A two-helix minibinder against an Actinomycetota Post-SET domain-containing protein

The starting design was a 74-residue minibinder whose two helices lay across a largely helical face of the target, a Post-SET domain-containing protein from Actinomycetota. Nothing was tested at the bench: all structures and effects on binding are model predictions.

Target sequence: MGAREERLGANEALFREVNEHVAEVAEQFIAGESPMEFSCECGDGACVEKIAMTVDEYEAVRAKATQFAVVPGHEVPDIERVVERHPNYLVIEKQDPDAEEVARETDPRT

Starting design: QNLKKKLKRKKKEKLYESMTEVFLKIMEIILERMLEDLDDDEDGEEETEEVMKLMVFIKENFADNFLIIMRKIQ

A model of the two together, with the target as the first chain:
């Protein structure tokens, strides 16, 4: 595993952990169809973009450990494919076996 | 009127407690990553700066979402 891939995967997992906790808290107080601001999960350490998604929409992405929500244009075509396109976000899936393993190992829902 | 006001205040207190608890858990994860970098005794300074940037970004995300939820509590 290269240091770049490990750093990318670690950042993606961290932002996923943040988004998971935001969703969990939001569900206690507001309806699942209410918009929230989730962090872009692209793994770029300089990315400060946020995605307007509902809790229900974010939960659908989390149904698969290897899928992430990113700002349009922040996908990395070499190692990811776009599985859903939405006006505010893309759902991407990791294609590289090492990236898939990291995504599953860091999935908060195990 | 008094009951509605009391219920709204209790919801806000629970929100503050929940967001604070989650924020501290995330900060612990980031701190553990930073301490591992220092133990390596190698290029830890660059990794520490990156971790500190992540802490700022995450703090801002939590603050923004706290306000969003607060505005929607009725």
């Amino acid at each position: 595993m290269g240091a770049r891939e490990e750093r990318l995967g670690a950042n993606e997992a961290l932002f996923r952990e943040v988004n998971e906790h935001v969703a969990e808290v939001a569900e206690q107080f507001i309806a699942g169809e209410s918009p929230m601001e989730f962090s872009c999960e692209c793994g770029d350490g300089a990315c400060v973009e946020k995605i307007a998604m509902t809790v229900d929409e974010y939960e659908a992405v989390r149904a698969k450990a290897t899928q992430f929500a990113v700002v349009p244009g922040h996908e990395v075509p070499d190692i990811e494919r776009v599985v859903e396109r939405h006006p505010n976000y893309l759902v991407i899936e990791k294609q590289d076996p090492d990236a898939e393993e990291v995504a599953r190992e860091t999935d908060p829902r195990t | 009127q008094n009951l509605k006001k009391k219920l709204k205040r209790k919801k806000k207190e629970k929100l503050y407690e929940s967001m604070t608890e989650v924020f501290l858990k995330i900060m612990e994860i980031i701190l553990e990553r930073m301490l591992e970098d220092l133990d390596d005794d190698e290029d830890g300074e660059e990794e520490t700066e990156e971790v500190m940037k992540l802490m700022v970004f995450i703090k801002e995300n939590f603050a923004d979402n706290f306000l969003i939820i607060m505005r929607k509590i009725q």

The binder's first helix followed the target's helix from Leu14 to Phe29, making mostly nonpolar contacts. Its second reached from the target's Arg7 and Asn11, past Phe15 and Val18, to the strand carrying Met36, Glu37 and Ser39. Each variant was compared with the parent, meaning the best design up to that point.

The first variant combined p.Leu15Ile and p.Val22Ile in the first helix, where Leu15 touched the target's Phe29 and Val22 its His21. The pair was expected to hurt binding. Both contacts survived and Ile22 also reached the target's Val25, but binder Ser18, Ile58 and Phe62 lost contacts. Extra bulk at position 22 may have shifted the fit, although neither change was tried alone.

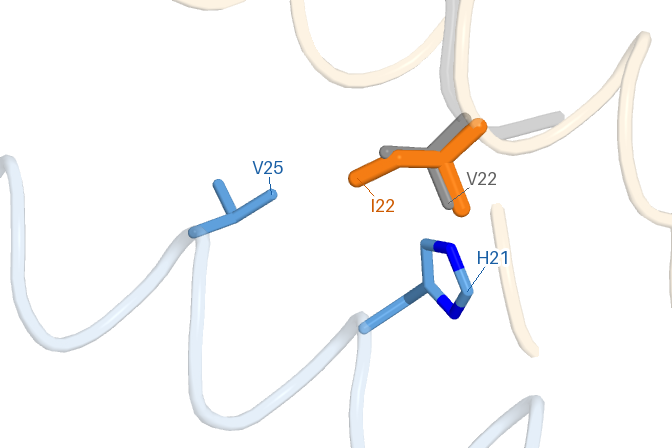
Close-up of p.Val22Ile, with the old side chain in gray, the new one in orange and the target's His21 and Val25 in blue. These views use one predicted model apiece and draw its polar contacts as dashes; only those that persist from model to model count as bonds in the text.

In the second helix, p.Asp64Thr replaced an aspartate that formed a salt bridge with the target's Lys50 while sitting near the like-charged Glu37. Predicted binding stayed about level. Threonine rested against Glu37, so losing an attraction and a repulsion together may have canceled out. The starting design remained the parent.

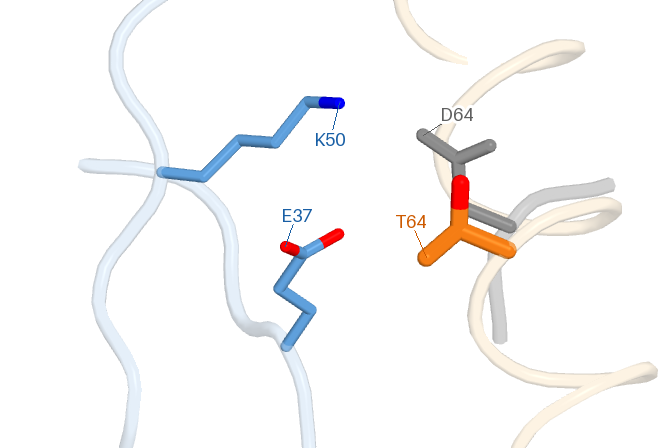
The p.Asp64Thr change beside the target's Glu37 and Lys50.

Next came p.Val22Leu with p.Ile29Arg, at first-helix residues touching the target's His21 and Glu17, respectively. This variant was expected to hurt. Leu22 still met His21, and Arg29 formed a salt bridge with Glu17. An exposed ion pair often gains little over contact with water, and may not have repaid the lost isoleucine contact or the larger residue at 22.

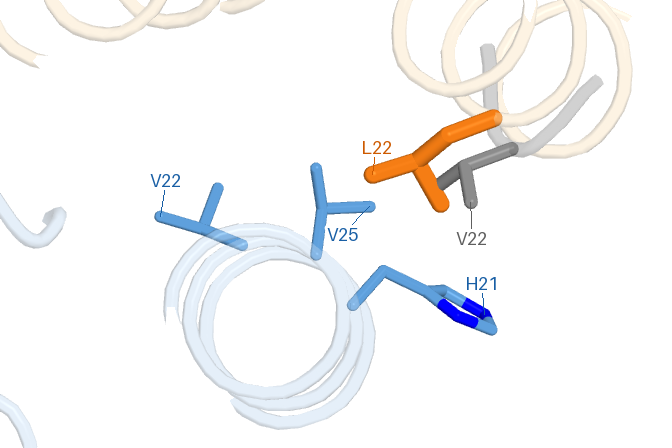
The p.Val22Leu change among the target's His21, Val22 and Val25.

The changes p.Leu15Val and p.Met19Val shortened first-helix side chains that lay against the target's Phe29 and Val25. Together they were expected to hurt. Val15 kept Phe29, but Val19 only grazed Val25, and although binder Ser18 gained a hydrogen bond to the target's Gln28, the second helix lost contacts. Valine's short reach and modest helix propensity could both have contributed.

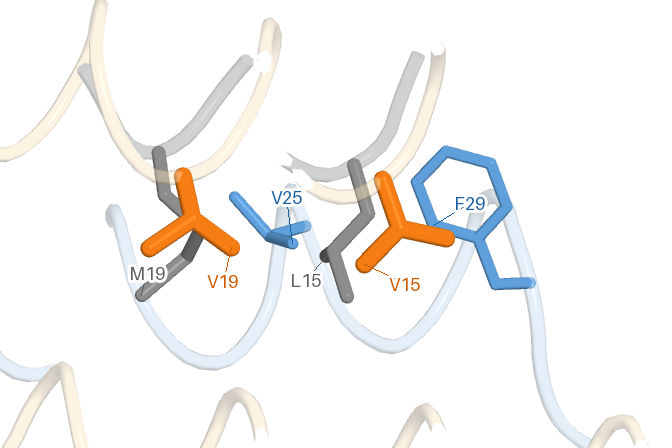
The p.Leu15Val and p.Met19Val changes facing the target's Val25 and Phe29.

With p.Ile26Arg, a charge replaced the first-helix isoleucine nestled among the target's Glu17, Val18 and His21. The change was expected to hurt badly, and the binder could no longer be placed reliably. Even with Glu17 nearby, a long, charged side chain probably could not fit a site suited to a compact nonpolar one.

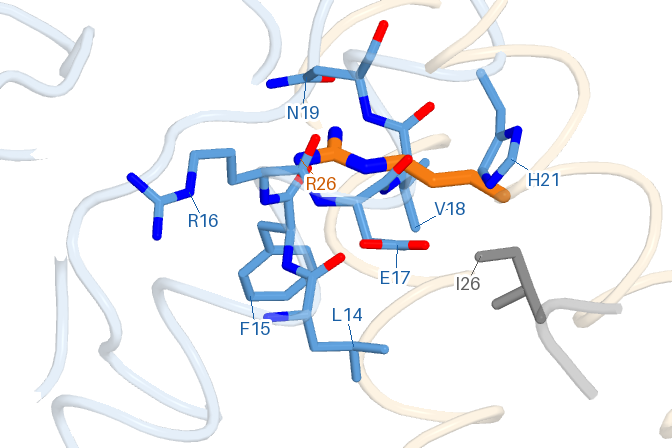
The p.Ile26Arg variant laid onto the parent's pose, near the target's Glu17, Val18 and His21.

Another variant carried p.Lys11Ile, p.Ile30Phe, p.Ile58Leu and p.Glu60Lys. Binder Lys11 and Glu60 only brushed the target's Phe29 and Lys50, whereas Ile30 touched its Leu14, and Ile58 its Leu14 and Val18. The set was expected to hurt severely. No dependable binding geometry emerged. Reshaping both residues around the target's Leu14 was a plausible cause, as was placing lysine near its Lys50.

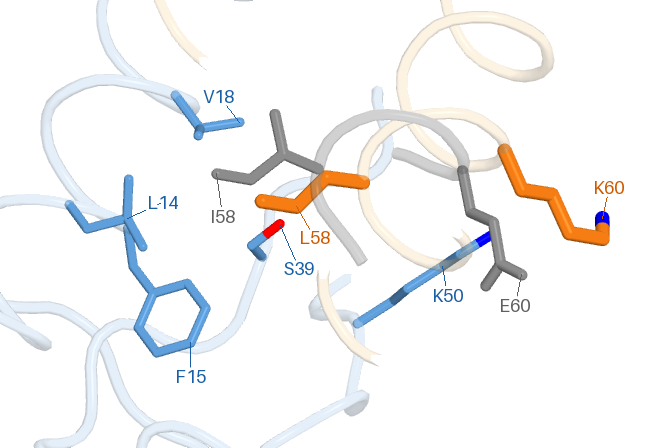
The p.Ile58Leu and p.Glu60Lys changes with the target's Leu14, Phe15, Val18, Ser39 and Lys50.

The changes p.Lys14Leu, p.Leu15Asn, p.Glu50Trp and p.Asp64Ile spanned both helices. Binder Lys14 and Leu15 had touched the target's Phe29, Glu50 had met its Arg7 and hydrogen-bonded to Asn11, and Asp64 had paired with its Lys50. A large loss of binding was predicted, with the pose left uncertain. Putting a polar residue beside Phe29 while removing both acidic partners may have been too much, but the effects could not be separated.

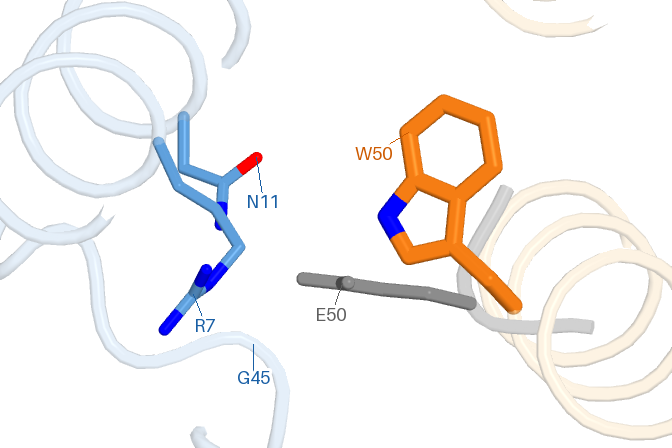
The p.Glu50Trp change laid onto the parent's pose, beside the target's Arg7, Asn11 and Gly45.

In the second helix, p.Glu50Lys, p.Phe57Tyr, p.Phe62Leu and p.Asn65Asp came together. Binder Glu50 faced the target's Arg7 and Asn11, Phe57 its Val48 and Phe62 its Val18, while Asn65 touched its Val22, Met36 and Glu37 and hydrogen-bonded to the Glu37 backbone. This combination, too, was expected to hurt greatly. It yielded no trustworthy pose, perhaps because it set lysine near the target's Arg7 and aspartate near its Glu37.

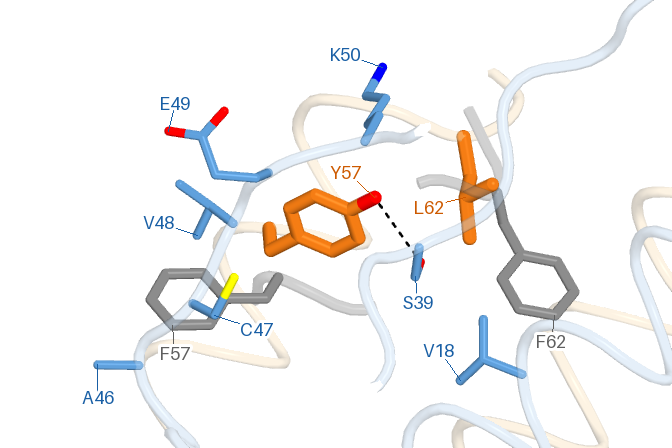
The p.Phe57Tyr and p.Phe62Leu changes with the target's Val18, Ser39, Val48 and Lys50.

On its own, p.Val22Ala trimmed the binder side chain facing the target's His21. It was expected to help, and this variant became the parent. Alanine kept the contact, while binder Lys11, Arg33 and Phe57 gained contacts with the target's Phe29, Ala10 and Lys50, respectively. A small, helix-favoring residue probably let the binder settle more closely, consistent with the poorer showing of the variants carrying isoleucine or leucine here.

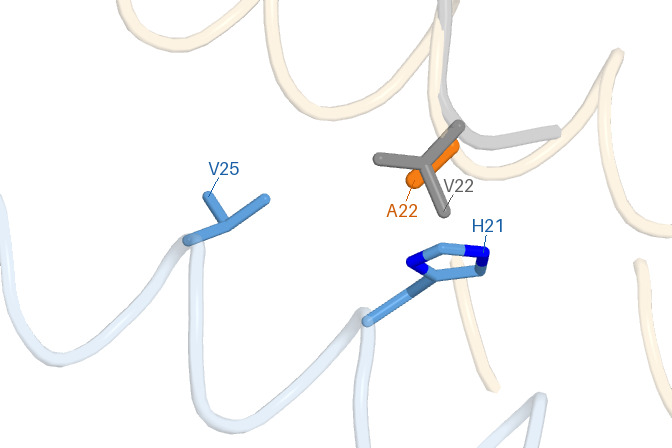
The p.Val22Ala change opposite the target's His21 and Val25.

The change p.Asn65Lys replaced the amide that sat among the target's Val22, Met36 and Glu37 and bonded to the Glu37 backbone. Its expected effect was to hurt sharply. The model found no convincing placement, suggesting that attraction to Glu37 could not substitute for a short, neutral side chain fitted to the strand's edge.

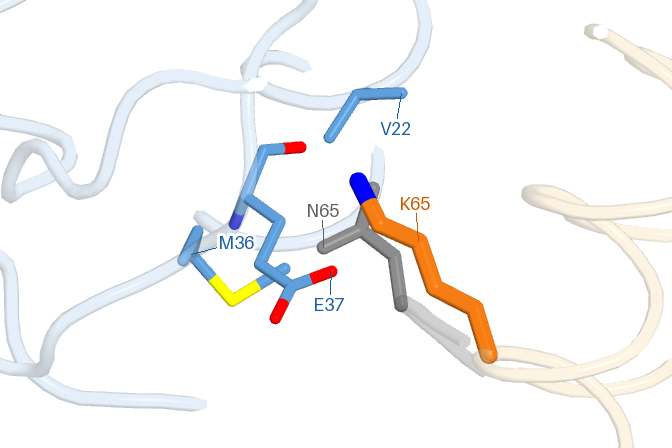
The p.Asn65Lys variant laid onto the parent's pose, by the target's Val22, Met36 and Glu37.

One helical turn away, p.Asn61Gln lengthened a residue that, in this parent, also hydrogen-bonded to the backbone of the target's Glu37. Little difference in binding was expected, and the parent was kept. Glutamine made the same bond, so the site apparently had room for another methylene group, although binder Phe57 lost contact with the target's Ser39.

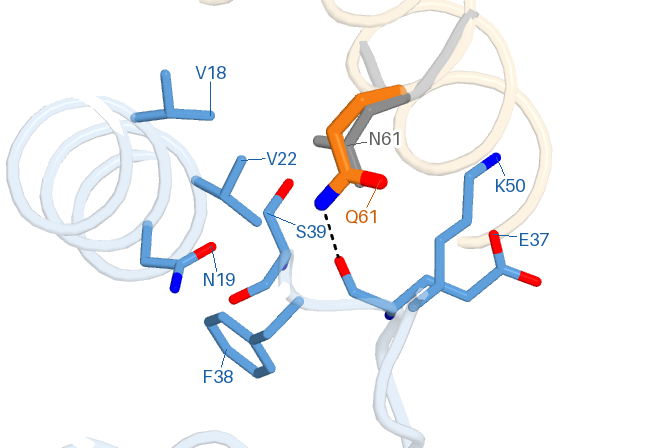
The p.Asn61Gln change alongside the target's Glu37, Phe38, Ser39 and Lys50.

In the first helix, p.Ser18Asp put a charge where serine touched the target's Val25. It was expected neither to help nor to hurt appreciably, and was not retained. Aspartate kept that contact, and binder Lys72 and Ile73 picked up the target's Ser34 and Phe29. The position was probably exposed enough for the charge to stay hydrated.

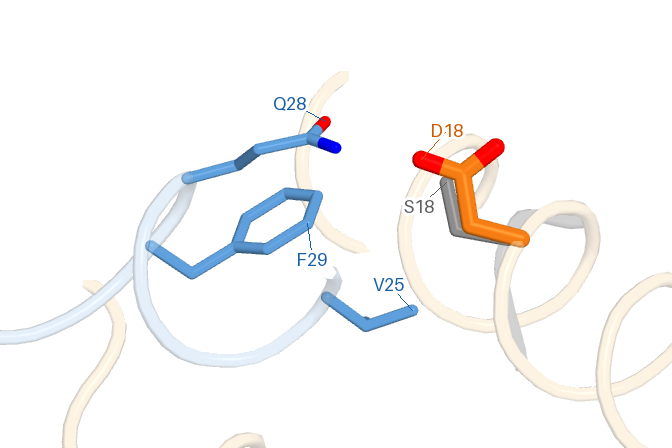
The p.Ser18Asp change near the target's Val25, Gln28 and Phe29.

The change p.Val51Asp altered a second-helix residue with no consistent target contact. This one was expected to help, and it was carried forward. Asp51 formed a salt bridge with the target's Arg7, binder Glu50 did likewise, and Glu47 hydrogen-bonded to it through the backbone. Gathering acidic groups around the arginine apparently outweighed contacts lost with the target's His21 and Ala10.

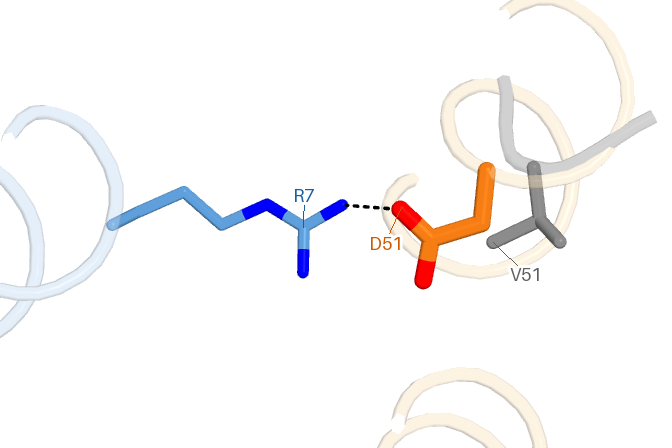
The p.Val51Asp change next to the target's Arg7.

On that new parent, p.Asn65Arg again replaced the asparagine that touched the target's Val22, Met36 and Glu37 and bonded to its backbone. Binding was expected to suffer heavily. As with lysine, no reliable pose was obtained. Arginine has hydrogen-bond donors to spare, so its length and charge were the likelier problems.

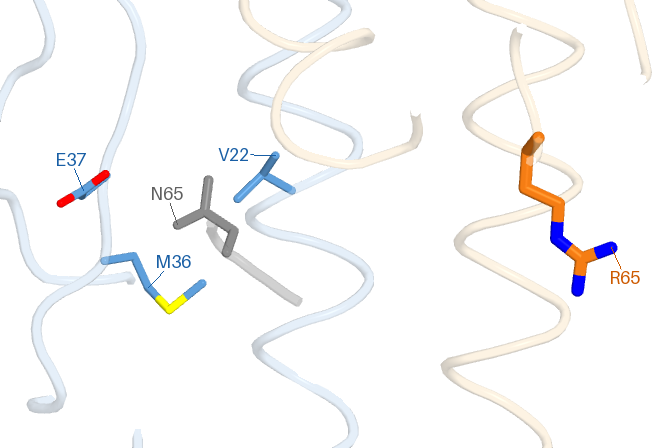
The p.Asn65Arg variant laid onto the parent's pose, with the target's Val22, Met36 and Glu37.

The next variant combined p.Ser18Leu, p.Glu36Asp, p.Asp40Ser and p.Thr48Leu. Only Ser18, against the target's Val25, had a steady contact; the others lay in the first helix, the connecting loop and the second helix, respectively. The set was expected to help, and all four changes entered the parent. Leu18 reached both Val25 and Phe29 on the target, and binder Lys72 gained a hydrogen bond to the target's Pro35 backbone. Fuller nonpolar coverage was the most visible explanation, but the other three changes, still without steady contacts, may have acted through the binder's fold.

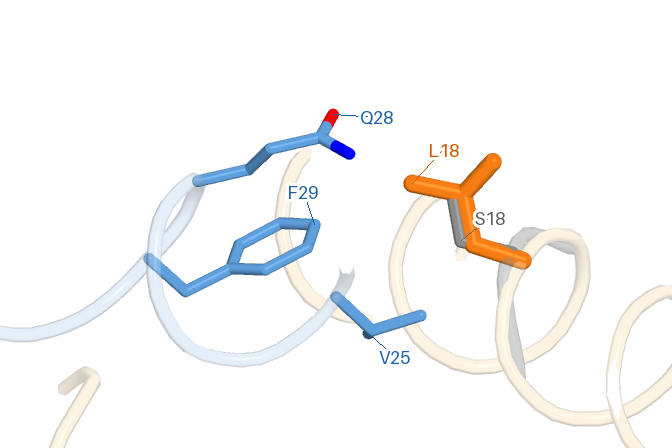
The p.Ser18Leu change with the target's Val25, Gln28 and Phe29.

Tried singly, p.Lys14Leu exchanged a first-helix lysine lying against the target's Phe29. The expected effect on binding was negligible, so the parent stood. Leucine touched the same ring, and the hydrocarbon stem of lysine had presumably been doing the job already.

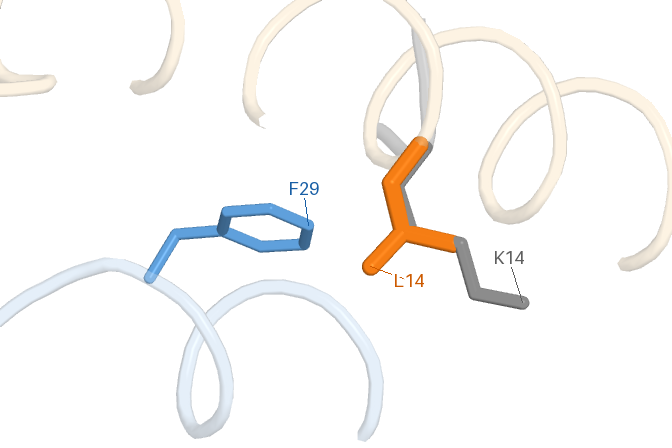
The p.Lys14Leu change against the target's Phe29.

A further variant brought together p.Lys14Phe, p.Leu15Phe, p.Ile26Asn and p.Asn61His. Binder Lys14 and Leu15 had touched the target's Phe29, Ile26 had lain among its Glu17, Val18 and His21, and Asn61 had hydrogen-bonded to its Ser39 and Glu37 backbone. These changes were expected to hurt, and were dropped. Both new phenylalanines met Phe29, Asn26 hydrogen-bonded to His21 and the Val18 backbone, and His61 kept the Ser39 bond while touching the target's Glu37 and Phe38. However, binder Ile58, Phe62 and Asn65 lost contacts. A polar residue at 26 was a reasonable suspect, given the arginine result, but was not isolated here.

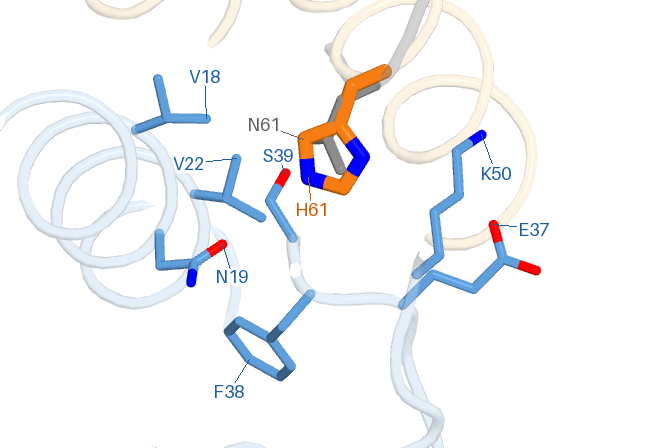
The p.Asn61His change beside the target's Glu37, Phe38, Ser39 and Lys50.

The pair p.Asp37Ile and p.Asn61Leu replaced a first-helix aspartate that had formed a salt bridge with the target's Arg7, and the asparagine bonded to its Ser39 and Glu37 backbone. The variant was expected to help and replaced the parent. Ile37 scarcely reached Arg7, while Leu61 lay against the target's Glu37, Phe38 and Lys50. Binder Ile30 gained a contact with the target's Leu14, though Phe57 and Ile58 lost its Phe15. Nonpolar contact at 61 may have been worth more than the hydrogen bonds, and Arg7 still had other acidic partners, but neither change could be credited alone.

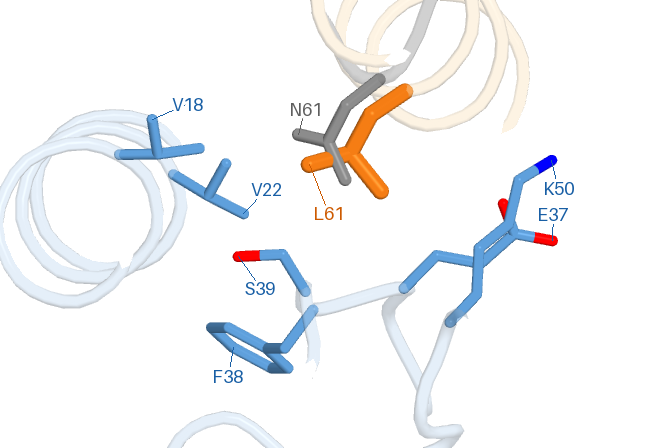
The p.Asn61Leu change among the target's Glu37, Phe38, Ser39 and Lys50.

That variant was the best design overall, with a confidently modeled interface and far better predicted binding than the start. It carried p.Ser18Leu, p.Val22Ala, p.Glu36Asp, p.Asp37Ile, p.Asp40Ser, p.Thr48Leu, p.Val51Asp and p.Asn61Leu.

Final design: QNLKKKLKRKKKEKLYELMTEAFLKIMEIILERMLDILDSDEDGEEELEEDMKLMVFIKELFADNFLIIMRKIQ

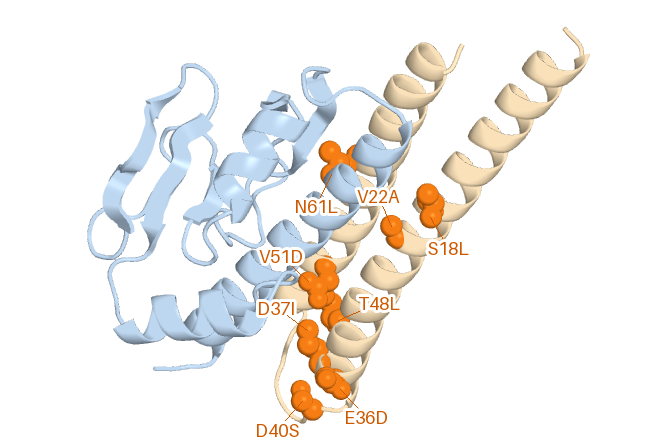
The whole final complex, with the target in pale blue, the binder in pale orange and side chains that differ from the start as orange spheres.

Along the target's helix, the predictions favored a continuous nonpolar surface: binder Leu15, Leu18, Met19 and Ile69 around the target's Val25 and Phe29, a small alanine at 22 opposite its His21, and isoleucine at 26 against its Glu17, Val18 and His21. Binder Ile30, Leu54 and Ile58 covered the target's Leu14, Phe15 and Val18. At the target's strands, the favored arrangement kept binder Asn65 bonded to the Glu37 backbone, with Phe57 and Leu61 alongside, and at its Arg7 it offered acidic residues at binder positions 50 and 51. Binder positions 14 and 64 each tolerated a swap to an uncharged residue. The predictions argued most clearly against arginine at binder position 26 and lysine or arginine at 65. Less certainly, because these came with other changes, they disfavored extra bulk at 22, shorter side chains at 15 and 19, and giving up the acid at 50.